# Shaping a nanobody against a MerR family regulator

A tryptophan on a loop near the start of the target chain marked one edge of the binding site, and a helical surface mixing leucines with charged side chains formed much of the rest. The target was a MerR family transcriptional regulator from Actinomycetes, possibly a single domain of it, and the binder was a nanobody. All structures and effects on binding were computed, and none was measured.

Target sequence: MPDKVSTPGERSPWEDRSIPFYTIGQVSELLGLTPAALRRMEAEDVVAPERSEGGQRRYSRDEVELLRQAKELADEGITLPGVRKVLELRRQVDRLEDEIAMLREEQSETDT

Starting nanobody: QVQLQESGGGLVQAGGSLRLSCAASGSNIKYWFAGWYRQAPGKQREFVAISFAEGTIYAGSVKGRFTISRDNAKNTVYLQMNSLEPEDTAVYYCNVSNPRGNYWGQGTQVTVSA

Computed backbone of the complex, before any changes:
């Protein structure tokens, strides 16, 4: 029995933005941040990447996007605790917007 | 609705070059992940190159030969493929993604003859 039937865009870990994948070196390359800066952001709870079985940090696409935002805020002079708070609030807004969309879909199905 | 259209594929002899294009419509992709992936017949899709923010990363098998780039004015992502080898033969897919969606093109065939 085939494990998956796939089209481009539906099968790979590249398609789920929450799956840890990028190494600290790759994130450093993508964002122009040193590994030391990335570790400081982790120590300040801006992101909490998972570890591979060898202990190496693995970042998801969502985490890389959060780090990009963190870099922009830090470049504006915001301290890392402030950066963490801004990013936390942005995530809360995103969750609420998703919840509103779900409630609207449920109401549409009920009202017909 | 984000739509992606790849172009630039074709038949080329080993050592040759091709430039793939991925034109996006429906939204500005300047701040998104953009990448190229490829799939040879009977094989799993593999990562080729990714561009995000200020940087790029490449699969080891293409590093030094392929270059991903963007033209934000045209909302387009490119893959310049140099020093092509027969093992580069595959369907090449463009991918872009942001926090709300992950979008793929339909693919463009690249065939490298010996």
């Amino acid at each position: 029995m085939p494990d998956k039937v796939s089209t481009p865009g539906e099968r790979s870990p590249w398609e789920d933005r929450s799956i840890p994948f990028y190494t600290i070196g790759q994130v450093s390359e993508l964002l122009g941040l040193t590994p030391a800066a990335l570790r400081r952001m982790e120590a300040e709870d801006v992101v909490a990447p998972e570890r591979s079985e060898g202990g190496q940090r693995r970042y998801s696409r969502d985490e890389v996007e959060l780090l990009r935002q963190a870099k922009e805020l830090a470049d504006e002079g915001i301290t890392l605790p402030g950066v963490r708070k801004v990013l936390e609030l942005r995530r809360q807004v995103d969750r609420l917007e998703d919840e509103i969309a779900m409630l609207r879909e449920e109401q549409s199905e009920t009202d017909t | 609705q984000v739509q992606l259209q790849e172009s630039g594929g074709g038949l080329v002899q080993a050592g040759g070059s091709l430039r793939l294009s991925c034109a996006a419509s429906g939204s500005n992709i300047k701040y998104w992940f953009a990448g190229w992936y490829r799939q040879a017949p009977g094989k799993q899709r593999e990562f080729v190159a990714i561009s995000f923010a200020e940087g790029t990363i490449y699969a080891g098998s293409v590093k030094g030969r392929f270059t991903i780039s963007r033209d934000n004015a045209k909302n387009t992502v490119y893959l310049q493929m140099n020093s092509l080898e027969p093992e580069d033969t595959a369907v090449y897919y463009c991918n872009v993604s942001n926090p709300r969606g992950n979008y793929w093109g339909q693919g463009t065939q690249v065939t490298v003859s010996a």

Numbering runs sequentially along each chain, without an antibody numbering scheme. In the starting model, the binder's CDR2 loop lay against the target's helices, from Gln26 to Leu31 and from Val64 to Arg68. Framework side chains met the target's Trp14, while CDR1, CDR3 and the framework converged on its Arg61. Every mutation was made in the parent, meaning the best nanobody so far.

## 1. I50T

The binder's Ile50, in CDR2, rested against the target's Trp14 and Tyr22. Relative to the parent, I50T seemed to leave predicted complex formation unaffected, and it was not kept. Threonine only grazed the target's Tyr22 and Arg61, while the binder's Ser97 gained a backbone hydrogen bond to the target's Arg17. That gain may have offset the lost packing.

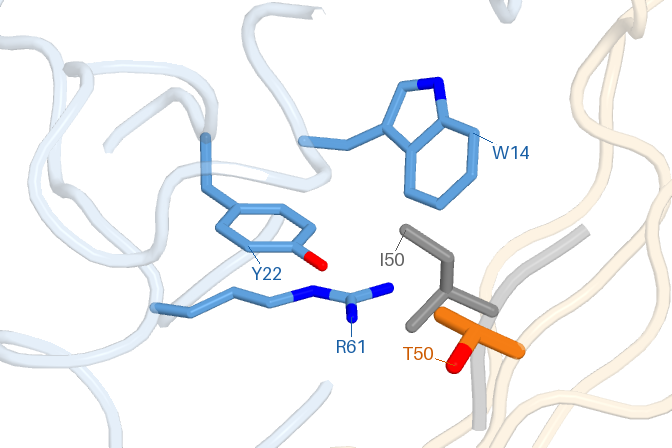
I50T is shown near Trp14, Tyr22 and Arg61, with the old side chain gray, the new one orange and the target's residues blue. Dashes in these pictures mark polar contacts in a single prediction; the discussion ignores those that don't recur across predictions.

## 2. G55R+S97D+G101L

Gly55 in CDR2 made a backbone-to-backbone hydrogen bond with the target's Leu30. In CDR3, Ser97 hydrogen-bonded to the target's Arg61, and Gly101 brushed its Arg17. Together, the mutations made the predicted interaction weaker, and the parent stayed. The mutant had no reliable placement on the target, and the loss could not be assigned to any one change.

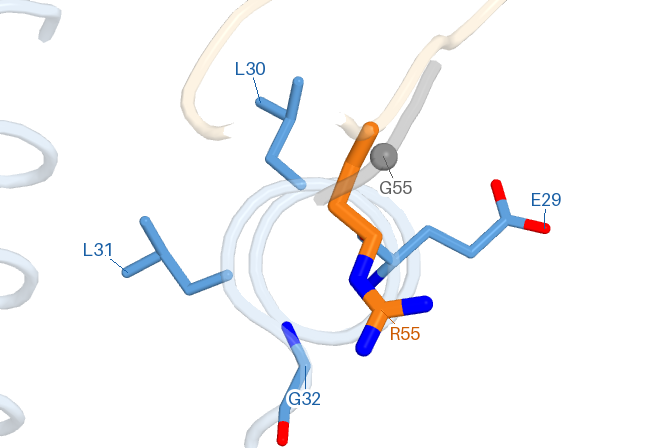
G55R is shown beside the target's Glu29, Leu30, Leu31 and Gly32.

## 3. G55S

Here Gly55, the backbone partner of the target's Leu30, changed alone. Due to G55S, the modelled interaction was severely undermined, and the mutant was dropped. No dependable bound arrangement emerged. Glycine fits tight spaces and adopts backbone angles that other residues find costly, so even a small side chain may have disturbed this close approach.

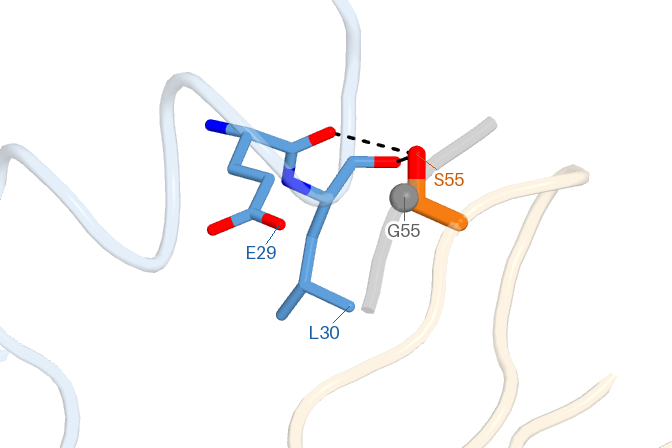
G55S is shown beside the target's Glu29 and Leu30.

## 4. G55S+I57P+P99A

Besides Gly55, this mutant replaced Ile57 in CDR2, which lay against the target's Tyr22, Gln26 and Leu30, and Pro99 in CDR3, which skimmed its Arg17. With these mutations, the binder was expected to bind far less avidly, and none was kept. Its position on the target was uncertain. G55S had been very damaging alone, so little could be learned about the other two.

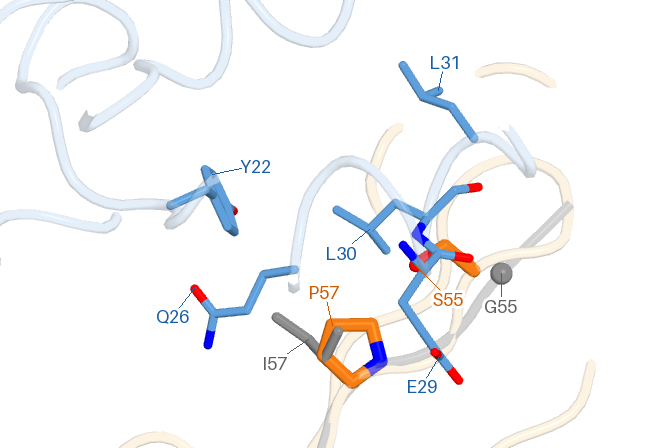
I57P and G55S are laid onto the parent's pose near the target's Tyr22, Gln26 and Leu30.

## 5. I50V+F52I+A53G

All three positions lay in CDR2. Ile50 touched the target's Trp14 and Tyr22, Phe52 nestled among its Leu31, Val64, Glu65 and Arg68, and Ala53 met its Arg68. When the three mutations went in, predicted affinity fell, and the parent was retained. The mutant found no well-defined binding position. Each change shrank a side chain, so the combined loss of nonpolar surface was a plausible cause.

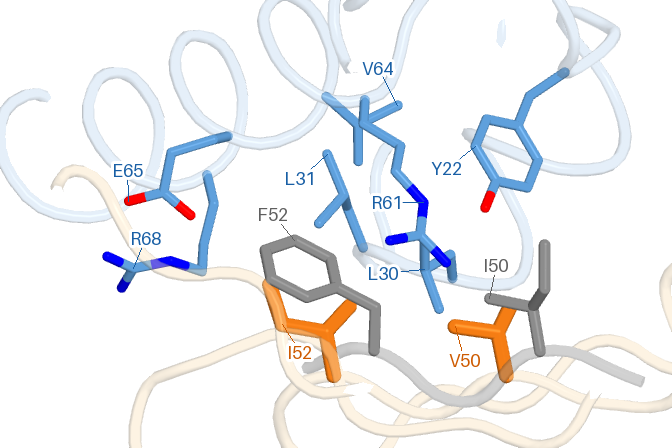
F52I and I50V are shown with the target's Tyr22, Leu31, Val64 and Arg68.

## 6. A53S

The methyl group of the binder's Ala53 leaned on the target's Arg68. Modelled against the target, A53S gave essentially no change in affinity and was not adopted. Serine kept the same contact, and its hydroxyl apparently found no useful partner.

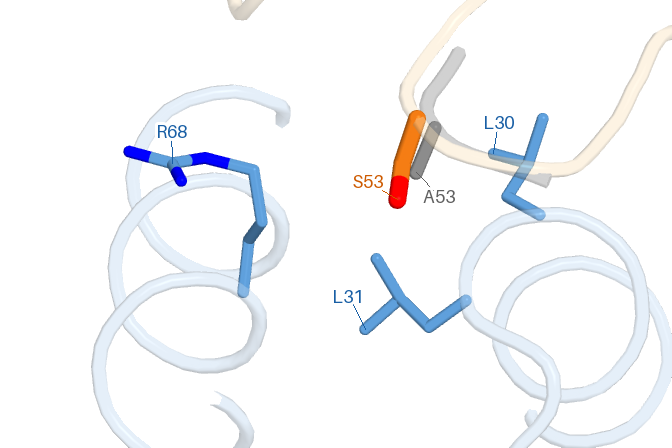
A53S is shown with the target's Leu30, Leu31 and Arg68.

## 7. F52L

The ring of the binder's Phe52 bridged the target's Leu31 and the helix carrying Val64, Glu65 and Arg68. Relative to the parent, F52L seemed to disfavor predicted complex formation strongly, and it was discarded. The complex could not be modelled with confidence. Leucine is also hydrophobic, which suggested that the size and flat shape of the ring mattered.

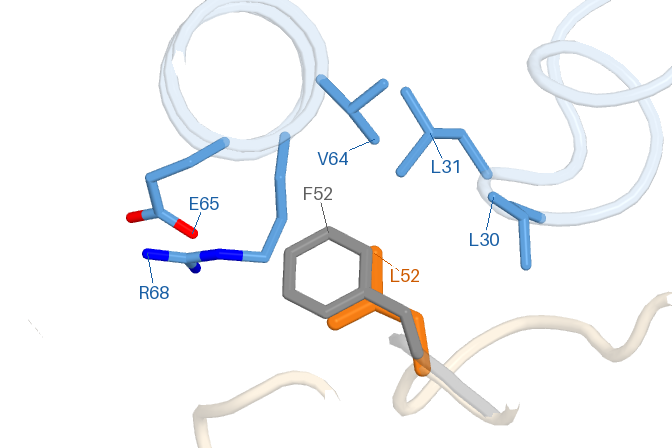
F52L is laid onto the parent's pose among the target's Leu31, Val64, Glu65 and Arg68.

## 8. A53Y

The binder's Ala53 reached only the target's Arg68. A53Y made the predicted interaction stronger, and this mutant became the parent. Tyrosine lay against the target's Leu31, Arg68 and Lys71 and hydrogen-bonded to its Glu72. Elsewhere, the framework's Phe47 gained contact with the target's Phe21. Arginine and lysine have long nonpolar stems that suit an aromatic ring, and the ring probably carried its hydroxyl to a partner that serine was too short to reach.

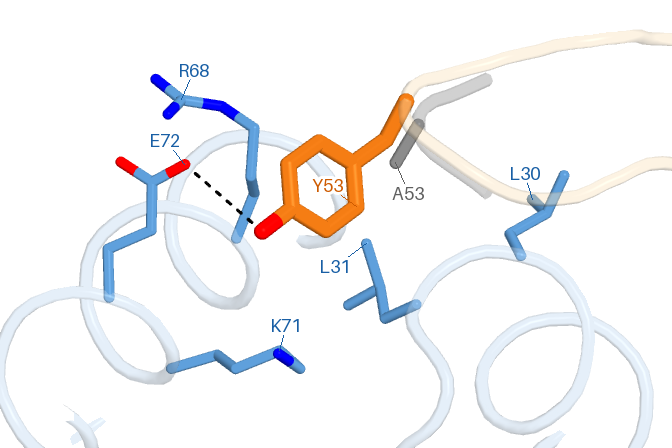
A53Y is shown with the target's Leu31, Arg68, Lys71 and Glu72.

## 9. I57V

The binder's Ile57 spanned the target's Tyr22, Gln26 and Leu30. Due to I57V, the modelled interaction was undermined, so isoleucine stayed. Valine, one carbon smaller, held Gln26 and Leu30 but lost Tyr22, and the binder's Phe47 lost the target's Phe21. New contacts from the binder's Phe33 to Tyr22 and Ser97 to Arg61 apparently did not make up for the shorter reach.

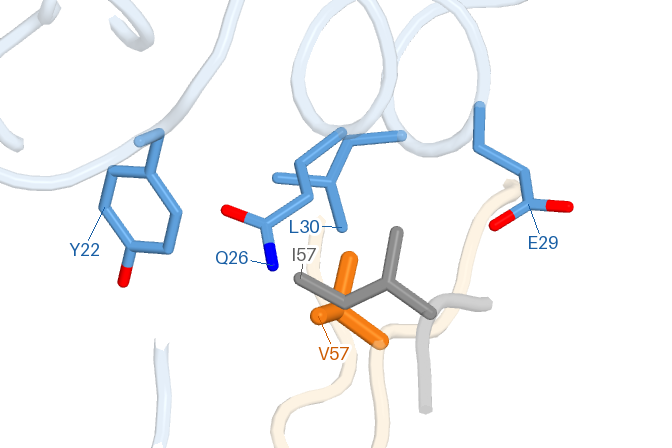
I57V is shown with the target's Tyr22, Gln26, Glu29 and Leu30.

## 10. F52Y+G55A+I57R

This mutant altered three CDR2 contacts: Phe52 by the target's Leu31 and Val64, Gly55 at its Leu30 backbone, and Ile57 by its Tyr22. With these mutations, the binder was predicted to bind much less avidly, and the parent stood. No trustworthy pose was found. An added hydroxyl, an added methyl and a charge in a nonpolar contact were all possible causes.

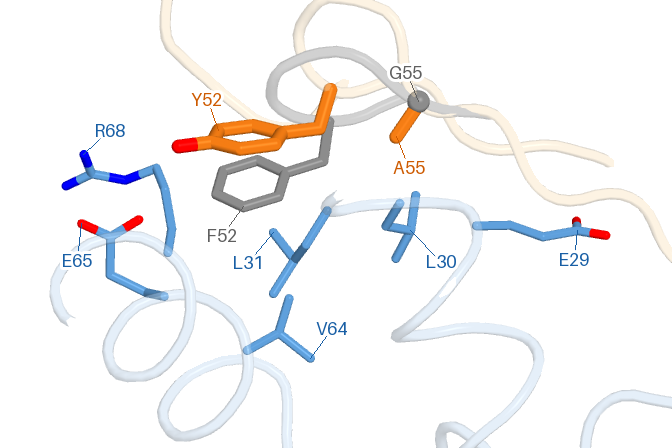
F52Y and G55A are laid onto the parent's pose near the target's Leu30, Leu31, Val64 and Arg68.

## 11. F52W

The binder's Phe52, seated among the target's Leu31, Val64, Glu65 and Arg68, was exchanged for a larger aromatic residue. When F52W went in, predicted affinity fell steeply, and it was rejected. The binder's placement became unreliable. Since both leucine and tryptophan fared badly, the space probably matched a phenyl ring closely.

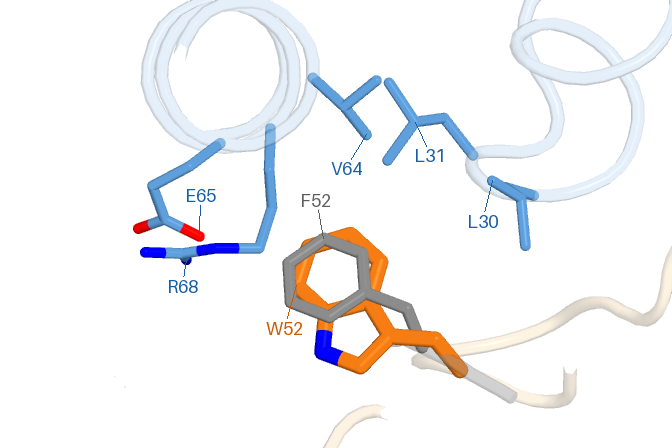
F52W is shown with the target's Leu31, Val64, Glu65 and Arg68.

## 12. F52N+S97W+G101Y

The binder's Phe52 sat between the target's helices, Ser97 hydrogen-bonded to the target's Arg61, and Gly101 had no lasting contact in this parent. Modelled against the target, the mutant showed a large loss in affinity and was set aside. It settled into no clear pose. Losing the phenyl ring might have sufficed, although the two bulky CDR3 residues could have contributed.

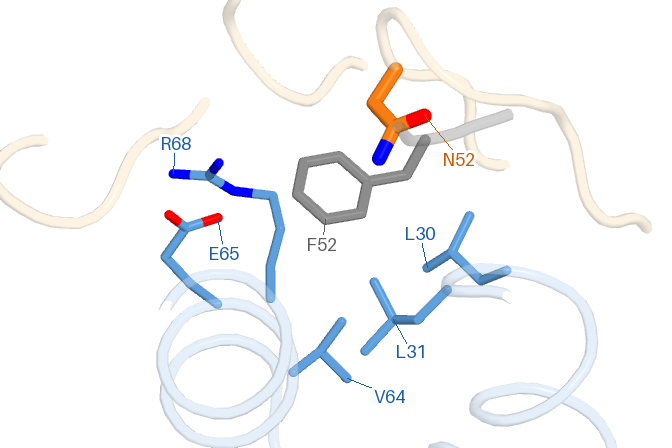
F52N is shown with the target's Leu30, Leu31, Val64 and Arg68.

## 13. G55K

The binder's Gly55 still formed its backbone hydrogen bond with the target's Leu30. Relative to the parent, G55K seemed to disfavor predicted complex formation sharply, and glycine was kept. No convincing complex emerged. Lysine might have been expected to suit the target's nearby Glu29, but its resemblance to the serine result suggested that having any side chain was the difficulty.

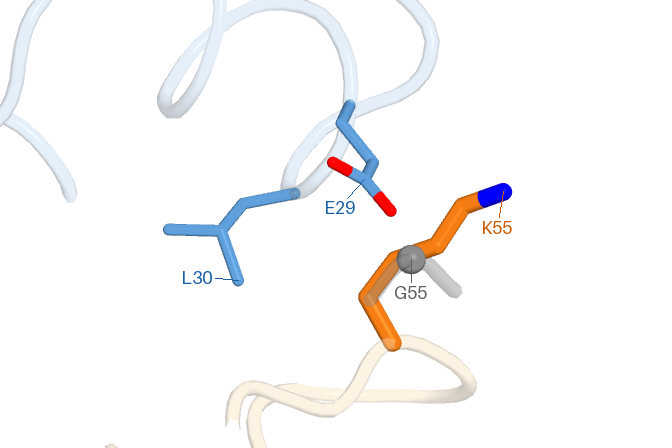
G55K is shown beside the target's Glu29 and Leu30.

## 14. G55Y+I57L+S97E

The binder's Gly55 and Ile57 both met the target's Leu30, while Ser97 bonded to its Arg61. These mutations made the predicted interaction far weaker, and the parent was unchanged. The bound geometry was unresolved. The result fitted a need for glycine at position 55 and left the other two substitutions unjudged.

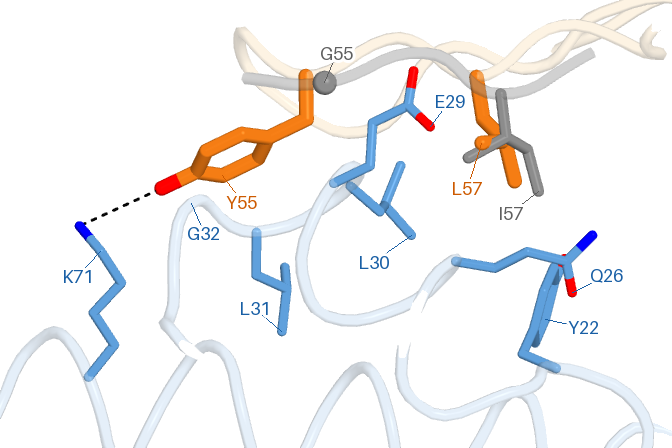
I57L and G55Y are shown with the target's Tyr22, Gln26, Glu29 and Leu30.

## 15. E54K

The binder's Glu54, in CDR2, made only glancing contact with the target's Leu30. Due to E54K, the modelled interaction was reinforced, and the mutant became the parent. Lysine touched Leu30 just as lightly, while the binder's Pro99 gained contact with the target's Glu65. The local contacts did not explain the gain. Reversing the charge may have eased repulsion from target acids such as Glu29, but no salt bridge appeared.

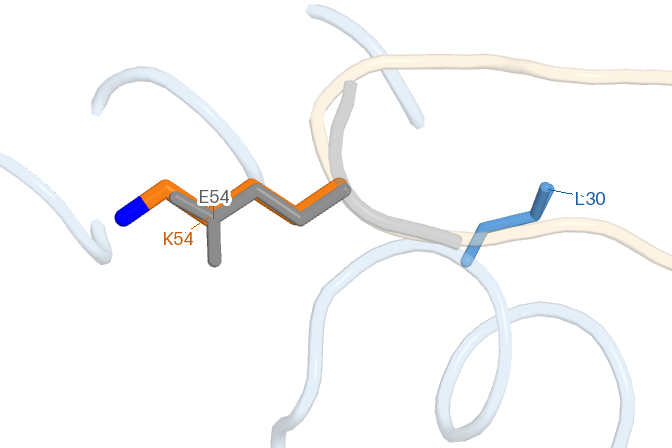
E54K is shown beside the target's Leu30.

## 16. N28S+F33M+S97D

In CDR1, Asn28 had no steady target contact, and Phe33 lay against the target's Arg61 and Val64. Ser97 in CDR3 hydrogen-bonded to that same arginine. With these mutations, the binder was predicted to bind more avidly, and all three were carried forward.

Asp97 formed salt bridges with the target's Arg17 and Arg61, Met33 rested on its Tyr22 and Arg61, and Ser28 stayed clear. The binder's Lys54 and Ile57 gained contacts with the target's Leu31 and Glu29, respectively. Meanwhile, the binder's Tyr37 lost its hydrogen bond to Arg61, and Phe52 lost contact with Glu65.

An acid between two arginines offered an attractive explanation, but no mutant isolated it. S97D had also appeared in mutant 2, where replacing Gly55 may have masked any benefit.

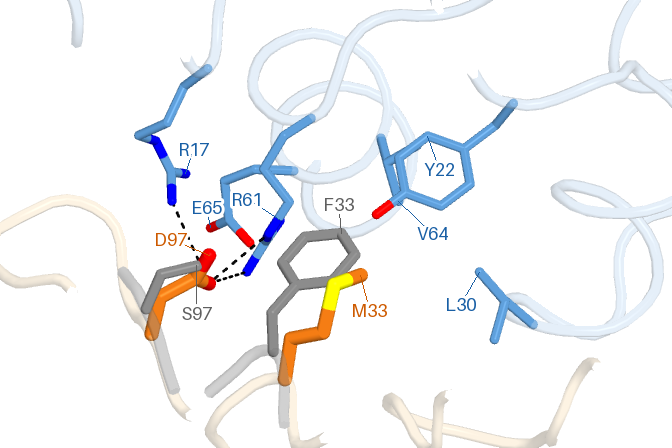
F33M and S97D are shown with the target's Arg17, Tyr22, Arg61 and Val64.

## 17. I50V

In this parent, the binder's Ile50 rested on the target's Tyr22. When I50V went in, predicted affinity dropped sharply, and it was not kept. Valine left Tyr22 and only brushed the target's Leu30. The contacts of the binder's Lys54 with Leu31 and Pro99 with Glu65 also vanished. Similarly sized threonine had been tolerated in the starting design, so size alone was an incomplete explanation. The remodelled interface may have depended more on isoleucine.

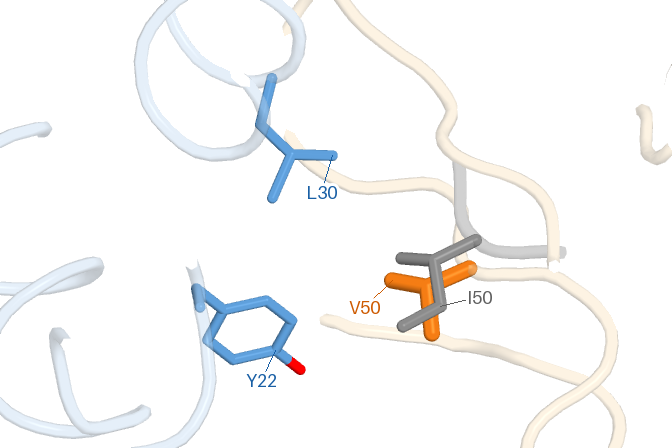
I50V is shown with the target's Tyr22 and Leu30.

## 18. F52N

The binder's Phe52 now contacted the target's Leu31, Val64 and Arg68. Modelled against the target, F52N alone gave a large loss in affinity and was discarded. No credible docking remained. A small polar amide probably could neither fill this space nor complement its nonpolar lining.

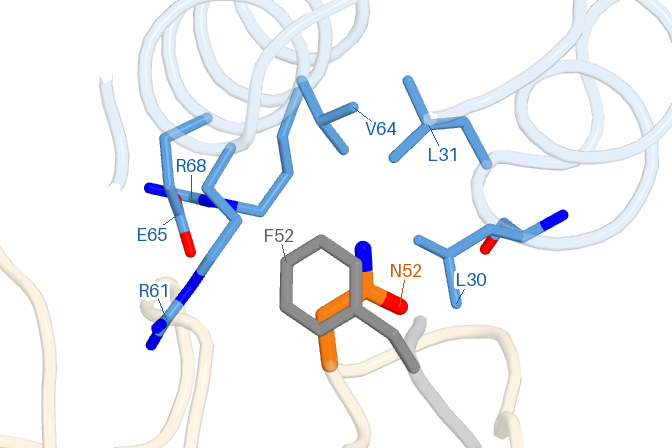
F52N is shown with the target's Leu31, Arg61, Val64 and Arg68.

## 19. R100L

The binder's Arg100, in CDR3, had formed a salt bridge with the target's Asp98 in the starting model but had no persistent contact in this parent. R100L seemed to disfavor predicted complex formation heavily, so arginine stayed. The mutant could not be placed reliably. Direct contacts did not explain this, though long-range attraction to target acids or an effect on loop shape was possible.

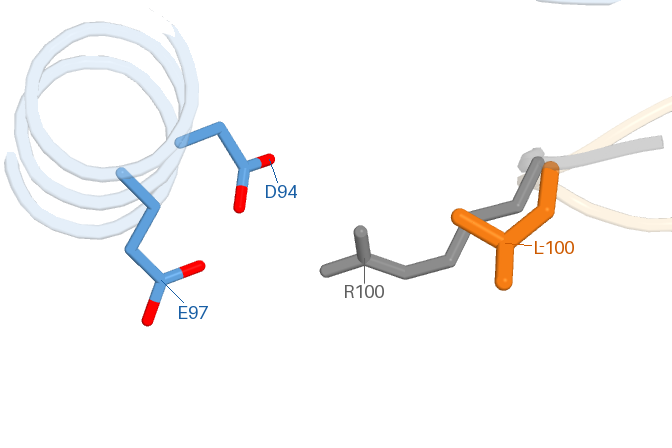
R100L is laid onto the parent's pose near the target's Asp94 and Glu97.

## What the target wanted

The best design was mutant 16, carrying N28S+F33M+A53Y+E54K+S97D. It was predicted to bind far better than the starting nanobody, with a confidently modelled interface.

Final nanobody: QVQLQESGGGLVQAGGSLRLSCAASGSSIKYWMAGWYRQAPGKQREFVAISFYKGTIYAGSVKGRFTISRDNAKNTVYLQMNSLEPEDTAVYYCNVDNPRGNYWGQGTQVTVSA

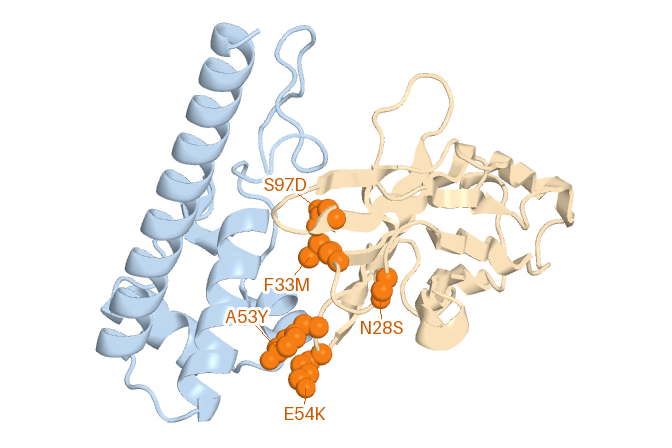
The whole final complex is shown with the target pale blue, the binder pale orange and the side chains that differ from the start as orange spheres.

The predictions favored a closely fitted CDR2. They called for phenylalanine at binder position 52, against the target's Leu31, Val64 and Arg68, and glycine at 55, against its Leu30 backbone. Tyrosine at 53 extended the interface to the target's Lys71 and Glu72. Isoleucines at 50 and 57 reached its Tyr22, and lysine was preferred to glutamate at 54.

Beyond CDR2, the favored design placed Asp97 between the target's Arg17 and Arg61, and Met33 against its Tyr22 and Arg61, although these were supported only as a package with Ser28. The framework's Tyr37, Phe47 and Trp104 surrounded the target's Trp14 but were never varied.

The predictions argued against adding a side chain at 55, replacing the phenyl ring at 52, shortening either isoleucine to valine, or exchanging Arg100 for leucine, even though that arginine made no steady contact.